A helical minibinder against a plant tRNA synthetase domain

The target is a methionyl/valyl/leucyl/isoleucyl-tRNA synthetase anticodon-binding domain-containing protein from Brassicaceae, with the sequence: MEEVLAAESSLRTGPPSTYADKVFENDMNIAIRLTEKAYENCLFREALKNGFYDLQAARDEYRLSCGSGGMNHDLILKFMDVQTRLIEPICPQFAEHVWRELLKKEGSVVKAGWPTSDEPDLVLKGANKYLQDSIILMRKLLQKQLSVPRRLPRKVLK

The starting binder is a 77-residue miniprotein with the sequence: MSEEEEEKYREFKEKALSLEREFIEKAKRGEADLDEFIRRKDEIHDEYPVTSDILRAAEEAYEEIAEEVDEYFEERR

The predicted pose of the binder on its target:
Amino acid sequence: MEEVLAAESSLRTGPPSTYADKVFENDMNIAIRLTEKAYENCLFREALKNGFYDLQAARDEYRLSCGSGGMNHDLILKFMDVQTRLIEPICPQFAEHVWRELLKKEGSVVKAGWPTSDEPDLVLKGANKYLQDSIILMRKLLQKQLSVPRRLPRKVLK
Amino acid sequence: MSEEEEEKYREFKEKALSLEREFIEKAKRGEADLDEFIRRKDEIHDEYPVTSDILRAAEEAYEEIAEEVDEYFEERR
Repeated sequence: MEEVLAAESSLRTGPPSTYADKVFENDMNIAIRLTEKAYENCLFREALKNGFYDLQAARDEYRLSCGSGGMNHDLILKFMDVQTRLIEPICPQFAEHVWRELLKKEGSVVKAGWPTSDEPDLVLKGANKYLQDSIILMRKLLQKQLSVPRRLPRKVLK
Repeated sequence: MSEEEEEKYREFKEKALSLEREFIEKAKRGEADLDEFIRRKDEIHDEYPVTSDILRAAEEAYEEIAEEVDEYFEERR
């Protein structure tokens, strides 16, 4: 979180507008709903997974997708606010520290309430999965350091 | 699926595969740019409505290109 604040000058201003922005916004909606459901069922490891770890991974994916164009400033602030509130029941001292010291919010995170969310769009989530899979595929292709392609004598059966 | 939805499905899939095949050819020449690929792929996804037809097109494009990449590596030994 501190590194995000230190890199604030590289963040895009203005309203969220790109495909990556829409996907990240949707990922936060998903995290909010899954974490709420996990707490309702007293599944605290699942709540931590959904509300902190999976959401953190979504932010990392979002950063990569944005590349040199930069992440959206308002979405990153929303992410820090949301993630902090989602993990507060499990990590109250950490959440309070982030809330007061890094986000500079008044009052306690305990009084902030549950974050609001739009309805998750699972079709968008699925479509982005295949986008990310194609990026991973292409990165692996580059990492194998292509040299000289050769023609196969016979087709590879699948 | 309506005629409009079927056309968007075909357009999306063609654009996705074209970009991916272009990337593979550039990679063979040491000229591939992953950041450019990501940016152009995002633009393609952003151009179309998020529908079950587009989700299916994205799945099919990925499956086809994954097979082409597998064939490429089989050629390398």

The site lies mainly along a target helix running from V123 to Q145, with Y19 and S65 close by. Its surface mixes nonpolar side chains, such as L131, I135, M138 and L141, with polar ones, such as Q132 and S134. The binder meets it with three helices and a loop. All structures and binding outcomes described here are predictions from modeled complexes, not measurements. Mutations always refer to the binder, and each variant is built on and compared with the current lead, the best design up to that point.

Introducing F37->E + D70->H into the starting binder sharply lowers its predicted affinity. F37, on helix 2, originally rests against target I135 and M138, while D70, on helix 3, has no lasting contact with the target. The variant cannot be placed reliably on the site, so its contacts are unknown. A carboxylate is costly to bury against nonpolar side chains, making position 37 the likelier cause, although the mutations are not tested separately. Both are dropped.

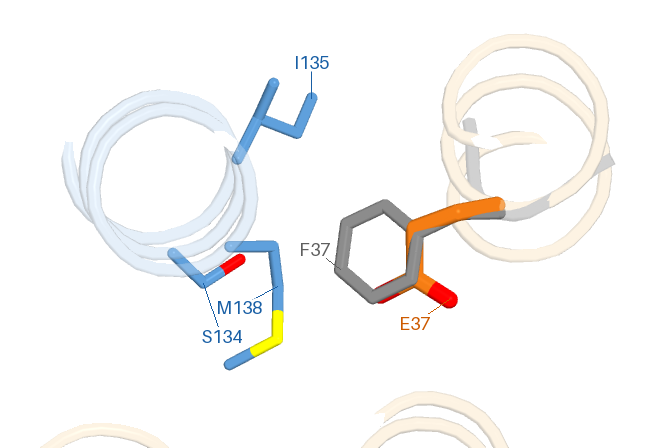
F37->E beside target S134, I135 and M138, with the old side chain in gray, the new one in orange and target residues in blue. Dashes in these pictures mark polar contacts in a single prediction; the text counts only contacts that most of the models share.

With H45->Y, the binder's predicted affinity rises. The histidine, on helix 2, lies against target Y19 and L131 and hydrogen-bonds to Y19. Tyrosine gives up that bond but keeps both packing partners, and it also reaches target A127, hydrogen-bonding to its backbone. Nearby, binder D46 trades a salt bridge with target K22 for a hydrogen bond to the Y19 backbone, and binder V50 leaves target V123. The longer aromatic side chain probably fills the space between Y19 and the main target helix more fully. This variant becomes the current lead.

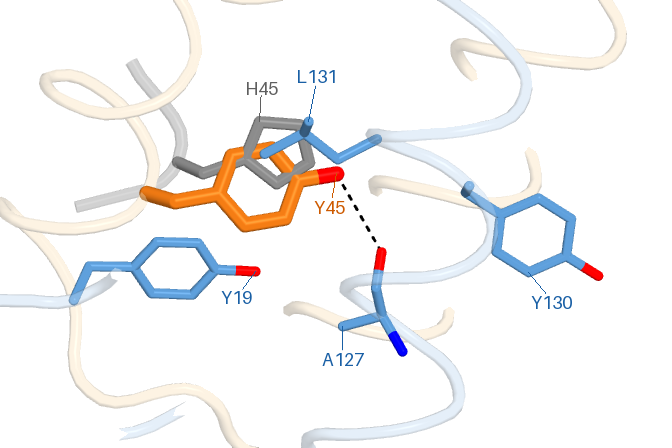
H45->Y among target Y19, A127, Y130 and L131.

The predicted affinity of the E20->A + E25->D variant comes out far behind that of the current lead. Both positions are on helix 1. E20 lies against target M138, which alanine only grazes, and position 25 makes no sustained contact as either acid. Binder F37 gains a contact with target S134. Glutamate's methylene groups can cover a nonpolar neighbor, so removing them may leave M138 exposed. Aspartate also favors helices less than glutamate does and could add to the penalty. Neither mutation is kept.

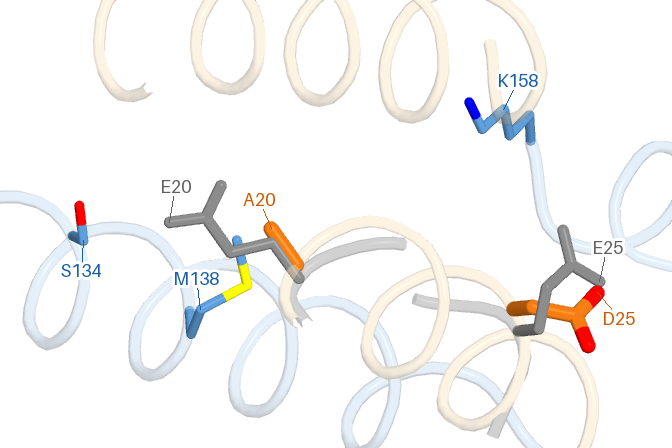
E20->A + E25->D, shown with target S134, M138 and K158.

The F37->H + L55->F variant's engagement with the target likely fades. Histidine at 37 loses target I135 and hardly reaches M138. Phenylalanine at 55, on helix 3, meets the same target residues as leucine: V123, G126, A127 and Y130. Elsewhere, binder Y45 loses its bond to A127 and A58 leaves Y130, while binder E20 gains a hydrogen bond to target S134 and K41 reaches I135. A polar residue at 37 again accompanies a setback, which suggests a need for nonpolar cover there, but the bulkier residue at 55 may share the blame. The lead is unchanged.

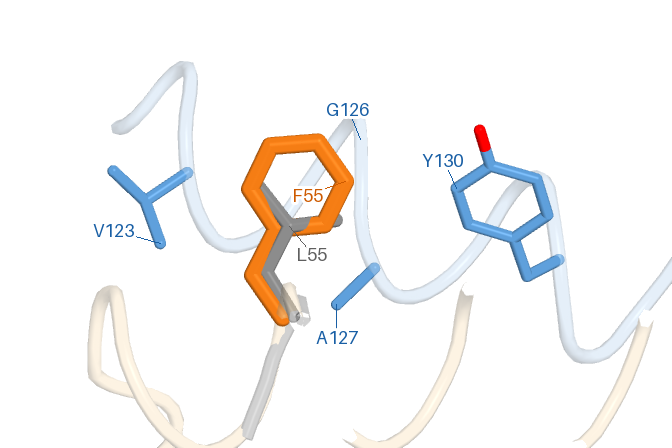
L55->F against target V123, G126, A127 and Y130.

The F23->W + R29->D variant is likely a looser binder than the current lead. On helix 1, F23 spans target M138 and L142, whereas tryptophan retains only M138. R29 just brushes target R154, and aspartate makes no lasting contact. The larger indole may fit poorly where the phenyl ring sat, though an effect of the charge reversal cannot be excluded. The pair is discarded.

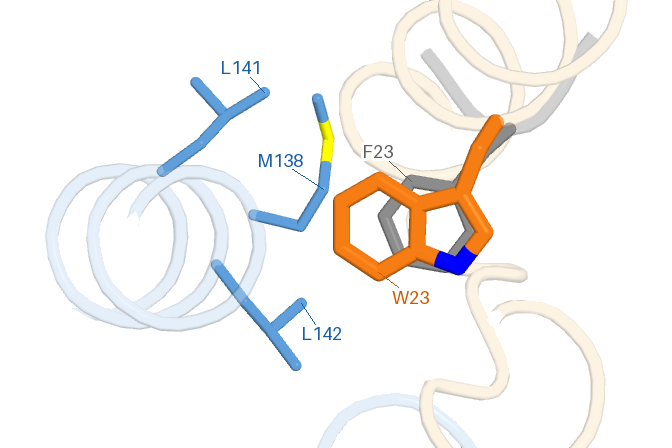
F23->W near target M138, L141 and L142.

When Y45->I is evaluated for its effect on binding, the prediction is strongly unfavorable. Tyrosine connects target Y19, A127 and L131, and with isoleucine the model finds no dependable binding arrangement. Because this mutation stands alone, it shows that hydrophobicity is not enough at position 45. A short, branched side chain presumably lacks the reach, flat face and polar group that tyrosine offers, and that histidine offers in part. Y45 stays.

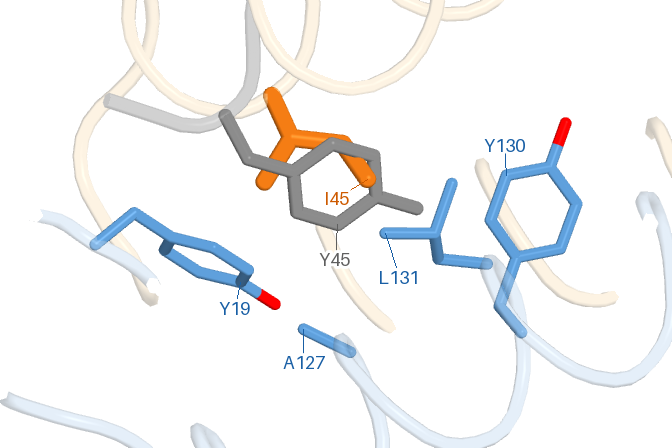
Y45->I among target Y19, A127, Y130 and L131.

Introducing E59->Q leaves the predicted affinity about where it was. Glutamate and glutamine at this helix 3 position both lie against target Y130. The contact probably relies on the side chain's carbon stem, with little contribution from the negative charge. The lead retains E59.

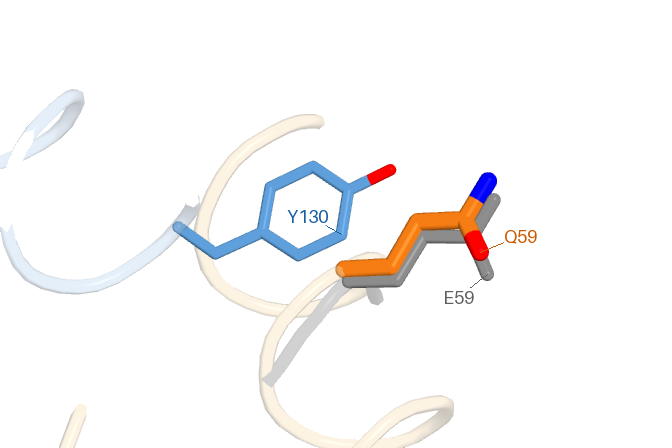
E59->Q beside target Y130.

With D42->Y + E59->K, predicted affinity for the target rises. In the lead, D42 on helix 2 only skims target Y19, A20, S65 and L131. Tyrosine settles against Y19, S65 and L131 and forms a hydrogen bond to target Q132. Lysine at 59 keeps the contact with Y130, while binder K41 loses its hydrogen bond to target S134. The new contacts point to Y42, whose ring and hydroxyl suit a partly nonpolar, partly polar recess, but neither mutation is tested alone. Both are carried forward in the new current lead.

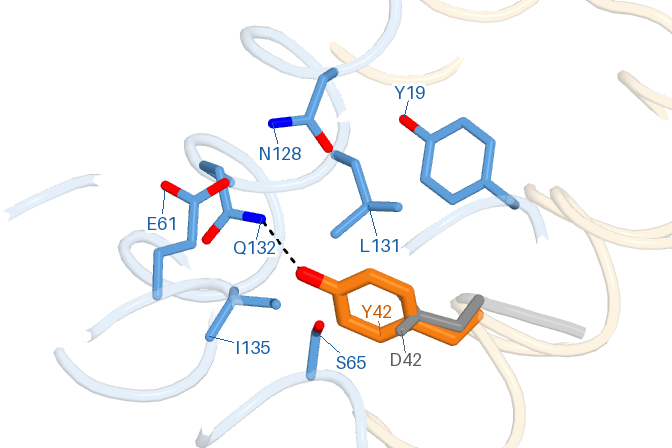
D42->Y with target Y19, E61, S65, N128, L131, Q132 and I135.

The V69->A + F73->I variant comes out about even with the current lead in predicted affinity. Both helix 3 residues give up target L141, with position 69 retaining L137 and position 73 retaining K144. Binder I24 and Y72, however, now meet L141. Neighbors taking over this nonpolar contact may explain why smaller side chains are tolerated. The mutations are not adopted.

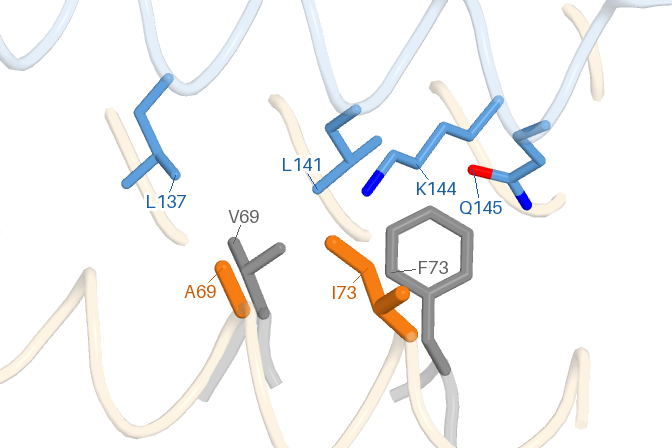
V69->A + F73->I near target L137, L141, K144 and Q145.

The F73->H variant's engagement with the target likely remains steady. Histidine lies against target L141 and K144 just as phenylalanine does, although binder Y72 loses its hydrogen bond to target Q145. This end of the interface appears to accept a more polar ring, perhaps because it is partly open to solvent. F73 remains in the lead.

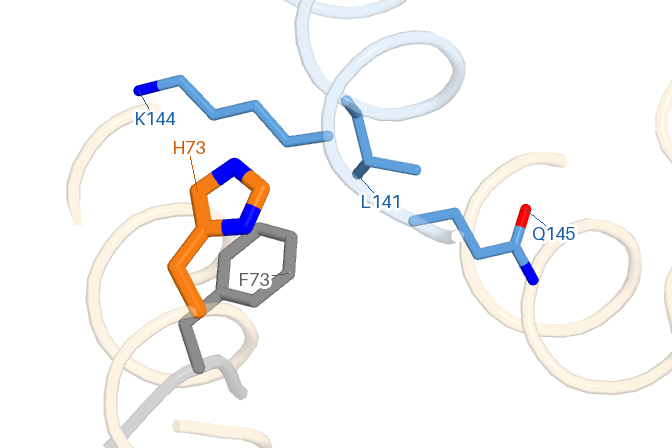
F73->H beside target L141, K144 and Q145.

The R76->L variant likely binds on a par with the current lead. Near the end of helix 3, arginine makes only glancing contact with target Q145, and leucine is similarly marginal against Q145 and V148. Binder F23 and Y72 pick up target L141 without a clear benefit. Position 76 seems too peripheral for a nonpolar side chain to bury much surface, and arginine is retained.

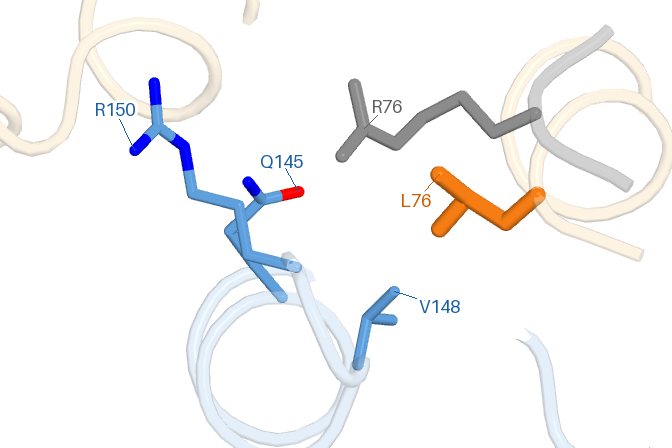
R76->L near target Q145, V148 and R150.

Evaluated for binding, Y45->V + D46->M receives a strongly unfavorable prediction. Valine loses target Y19, A127 and L131 and meets Y130 instead. Methionine still touches Y19 but cannot make aspartate's hydrogen bond to its backbone. The disturbance spreads: binder Y42 leaves target S65, L55 leaves A127, V50 shifts from Y19 to V123, and K41 packs and hydrogen-bonds with Y130. As with isoleucine, a branched aliphatic residue seems unable to replace the ring at 45, though the lost D46 bond may also matter. Neither mutation is kept.

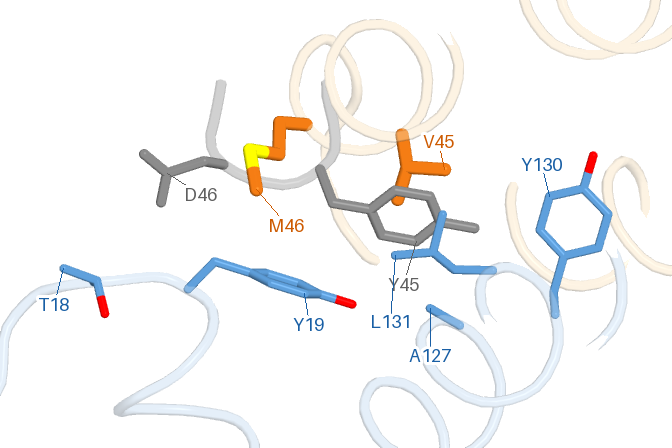
Y45->V + D46->M with target T18, Y19, A127, Y130 and L131.

Introducing E20->Q + F37->L roughly preserves predicted affinity. Glutamine only brushes target S134 and M138, and leucine keeps M138 while losing I135. Binder K41 moves from target L131 to I135 and regains its bond to S134, and binder I24 reaches L141. Leucine's tolerance, set beside the variants with glutamate and histidine, suggests that nonpolar character matters more than aromaticity at 37. Glutamine also loosens the M138 contact at little apparent cost, so that contact alone does not explain the large drop in the variant with alanine at 20. The lead stays as it is.

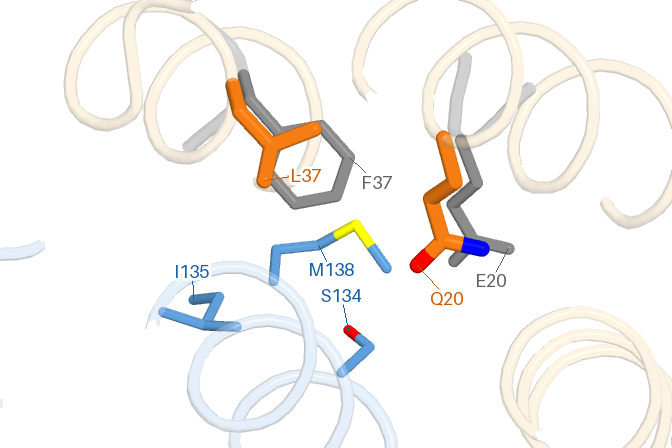
F37->L + E20->Q against target S134, I135 and M138.

With Y42->H + Y72->R, predicted affinity holds steady. Histidine keeps the packing against target Y19, S65 and L131, and hydrogen-bonds to S65 in place of Q132. Arginine at 72 loses the bond to target Q145 and only skims that residue and L141, which binder I24 now meets. Position 42 therefore seems to accept either polar ring, and the Q145 bond looks dispensable. Both tyrosines remain in the lead.

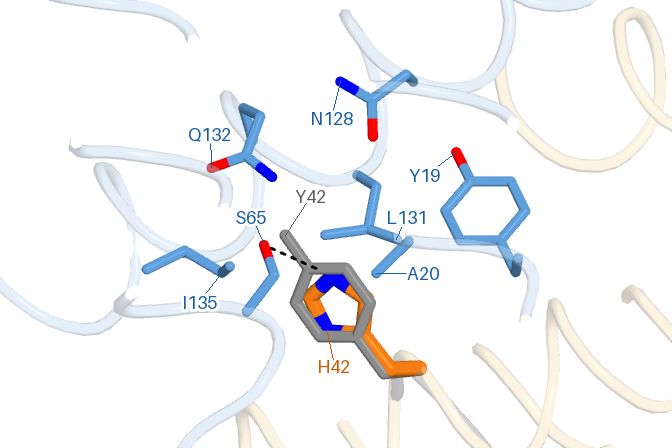
Y42->H with target Y19, A20, S65, N128, L131, Q132 and I135.

The K28->R variant comes out level with the current lead in predicted affinity. Either side chain on helix 1 is long and positively charged, and either scarcely reaches target Q145. With so little changed at the interface, an even result is unsurprising, and lysine stays.

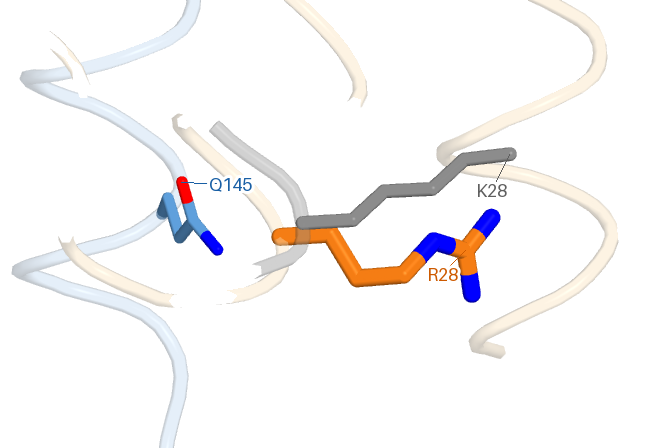
K28->R near target Q145.

The Y62->F variant's engagement with the target likely stays much the same. Both rings, on helix 3, lie across target Y130, D133, S134 and L137. Removing the hydroxyl leaves these contacts intact, so the ring probably supplies whatever this position contributes. The mutation is not carried forward.

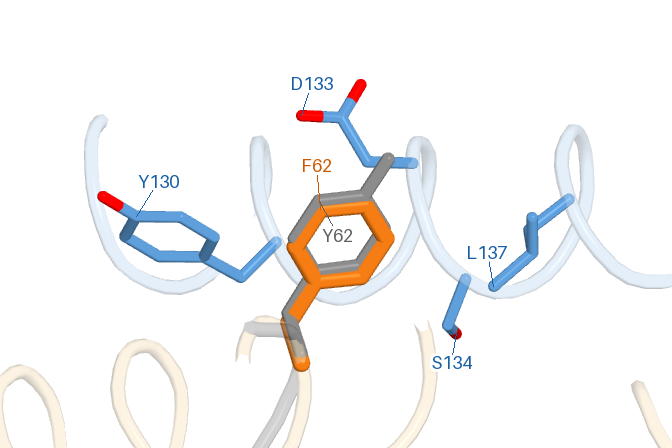
Y62->F across target Y130, D133, S134 and L137.

The best design overall carries H45->Y + D42->Y + E59->K. It is predicted to bind far better than the starting binder, and its interface is modeled with confidence. Its sequence is: MSEEEEEKYREFKEKALSLEREFIEKAKRGEADLDEFIRRKYEIYDEYPVTSDILRAAKEAYEEIAEEVDEYFEERR

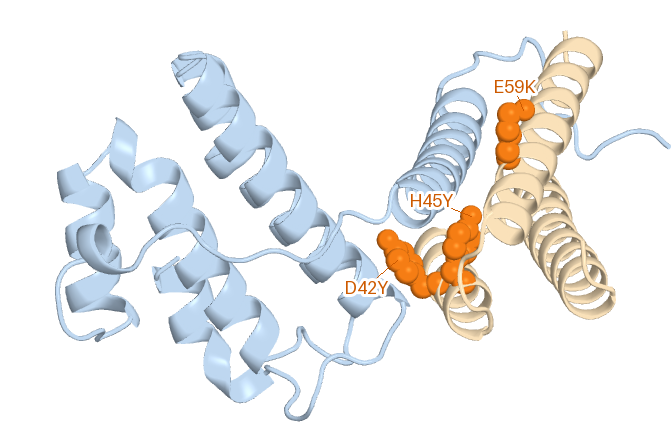
The whole final complex, with the target in pale blue, the binder in pale orange and the side chains that differ from the start as orange spheres.

The predictions favor a binder that sets polar aromatic rings from helix 2 against target Y19 and L131. Position 45 has the clearest preference: tyrosine outperforms histidine, and the variants with isoleucine or valine fare far worse. Its hydrogen bond to target A127 is absent from the final model, so fit may matter more than that bond. Position 42 appears to suit tyrosine or histidine, with D46 alongside bonding to the target Y19 backbone.

Around target I135, M138 and L142, the favored designs keep phenylalanine or leucine at binder position 37, phenylalanine at 23 and a long polar side chain at 20. Polar residues at 37, tryptophan at 23, alanine at 20 and phenylalanine at 55 are best avoided, with the caution that each was seen only alongside another mutation. On helix 3, L55 and an aromatic ring at 62 cover the region around target Y130. Binder positions 28, 59, 69, 72, 73 and 76 appear more forgiving, and the predictions favor attention to the fit around target Y19 and L131 over further changes at these edges.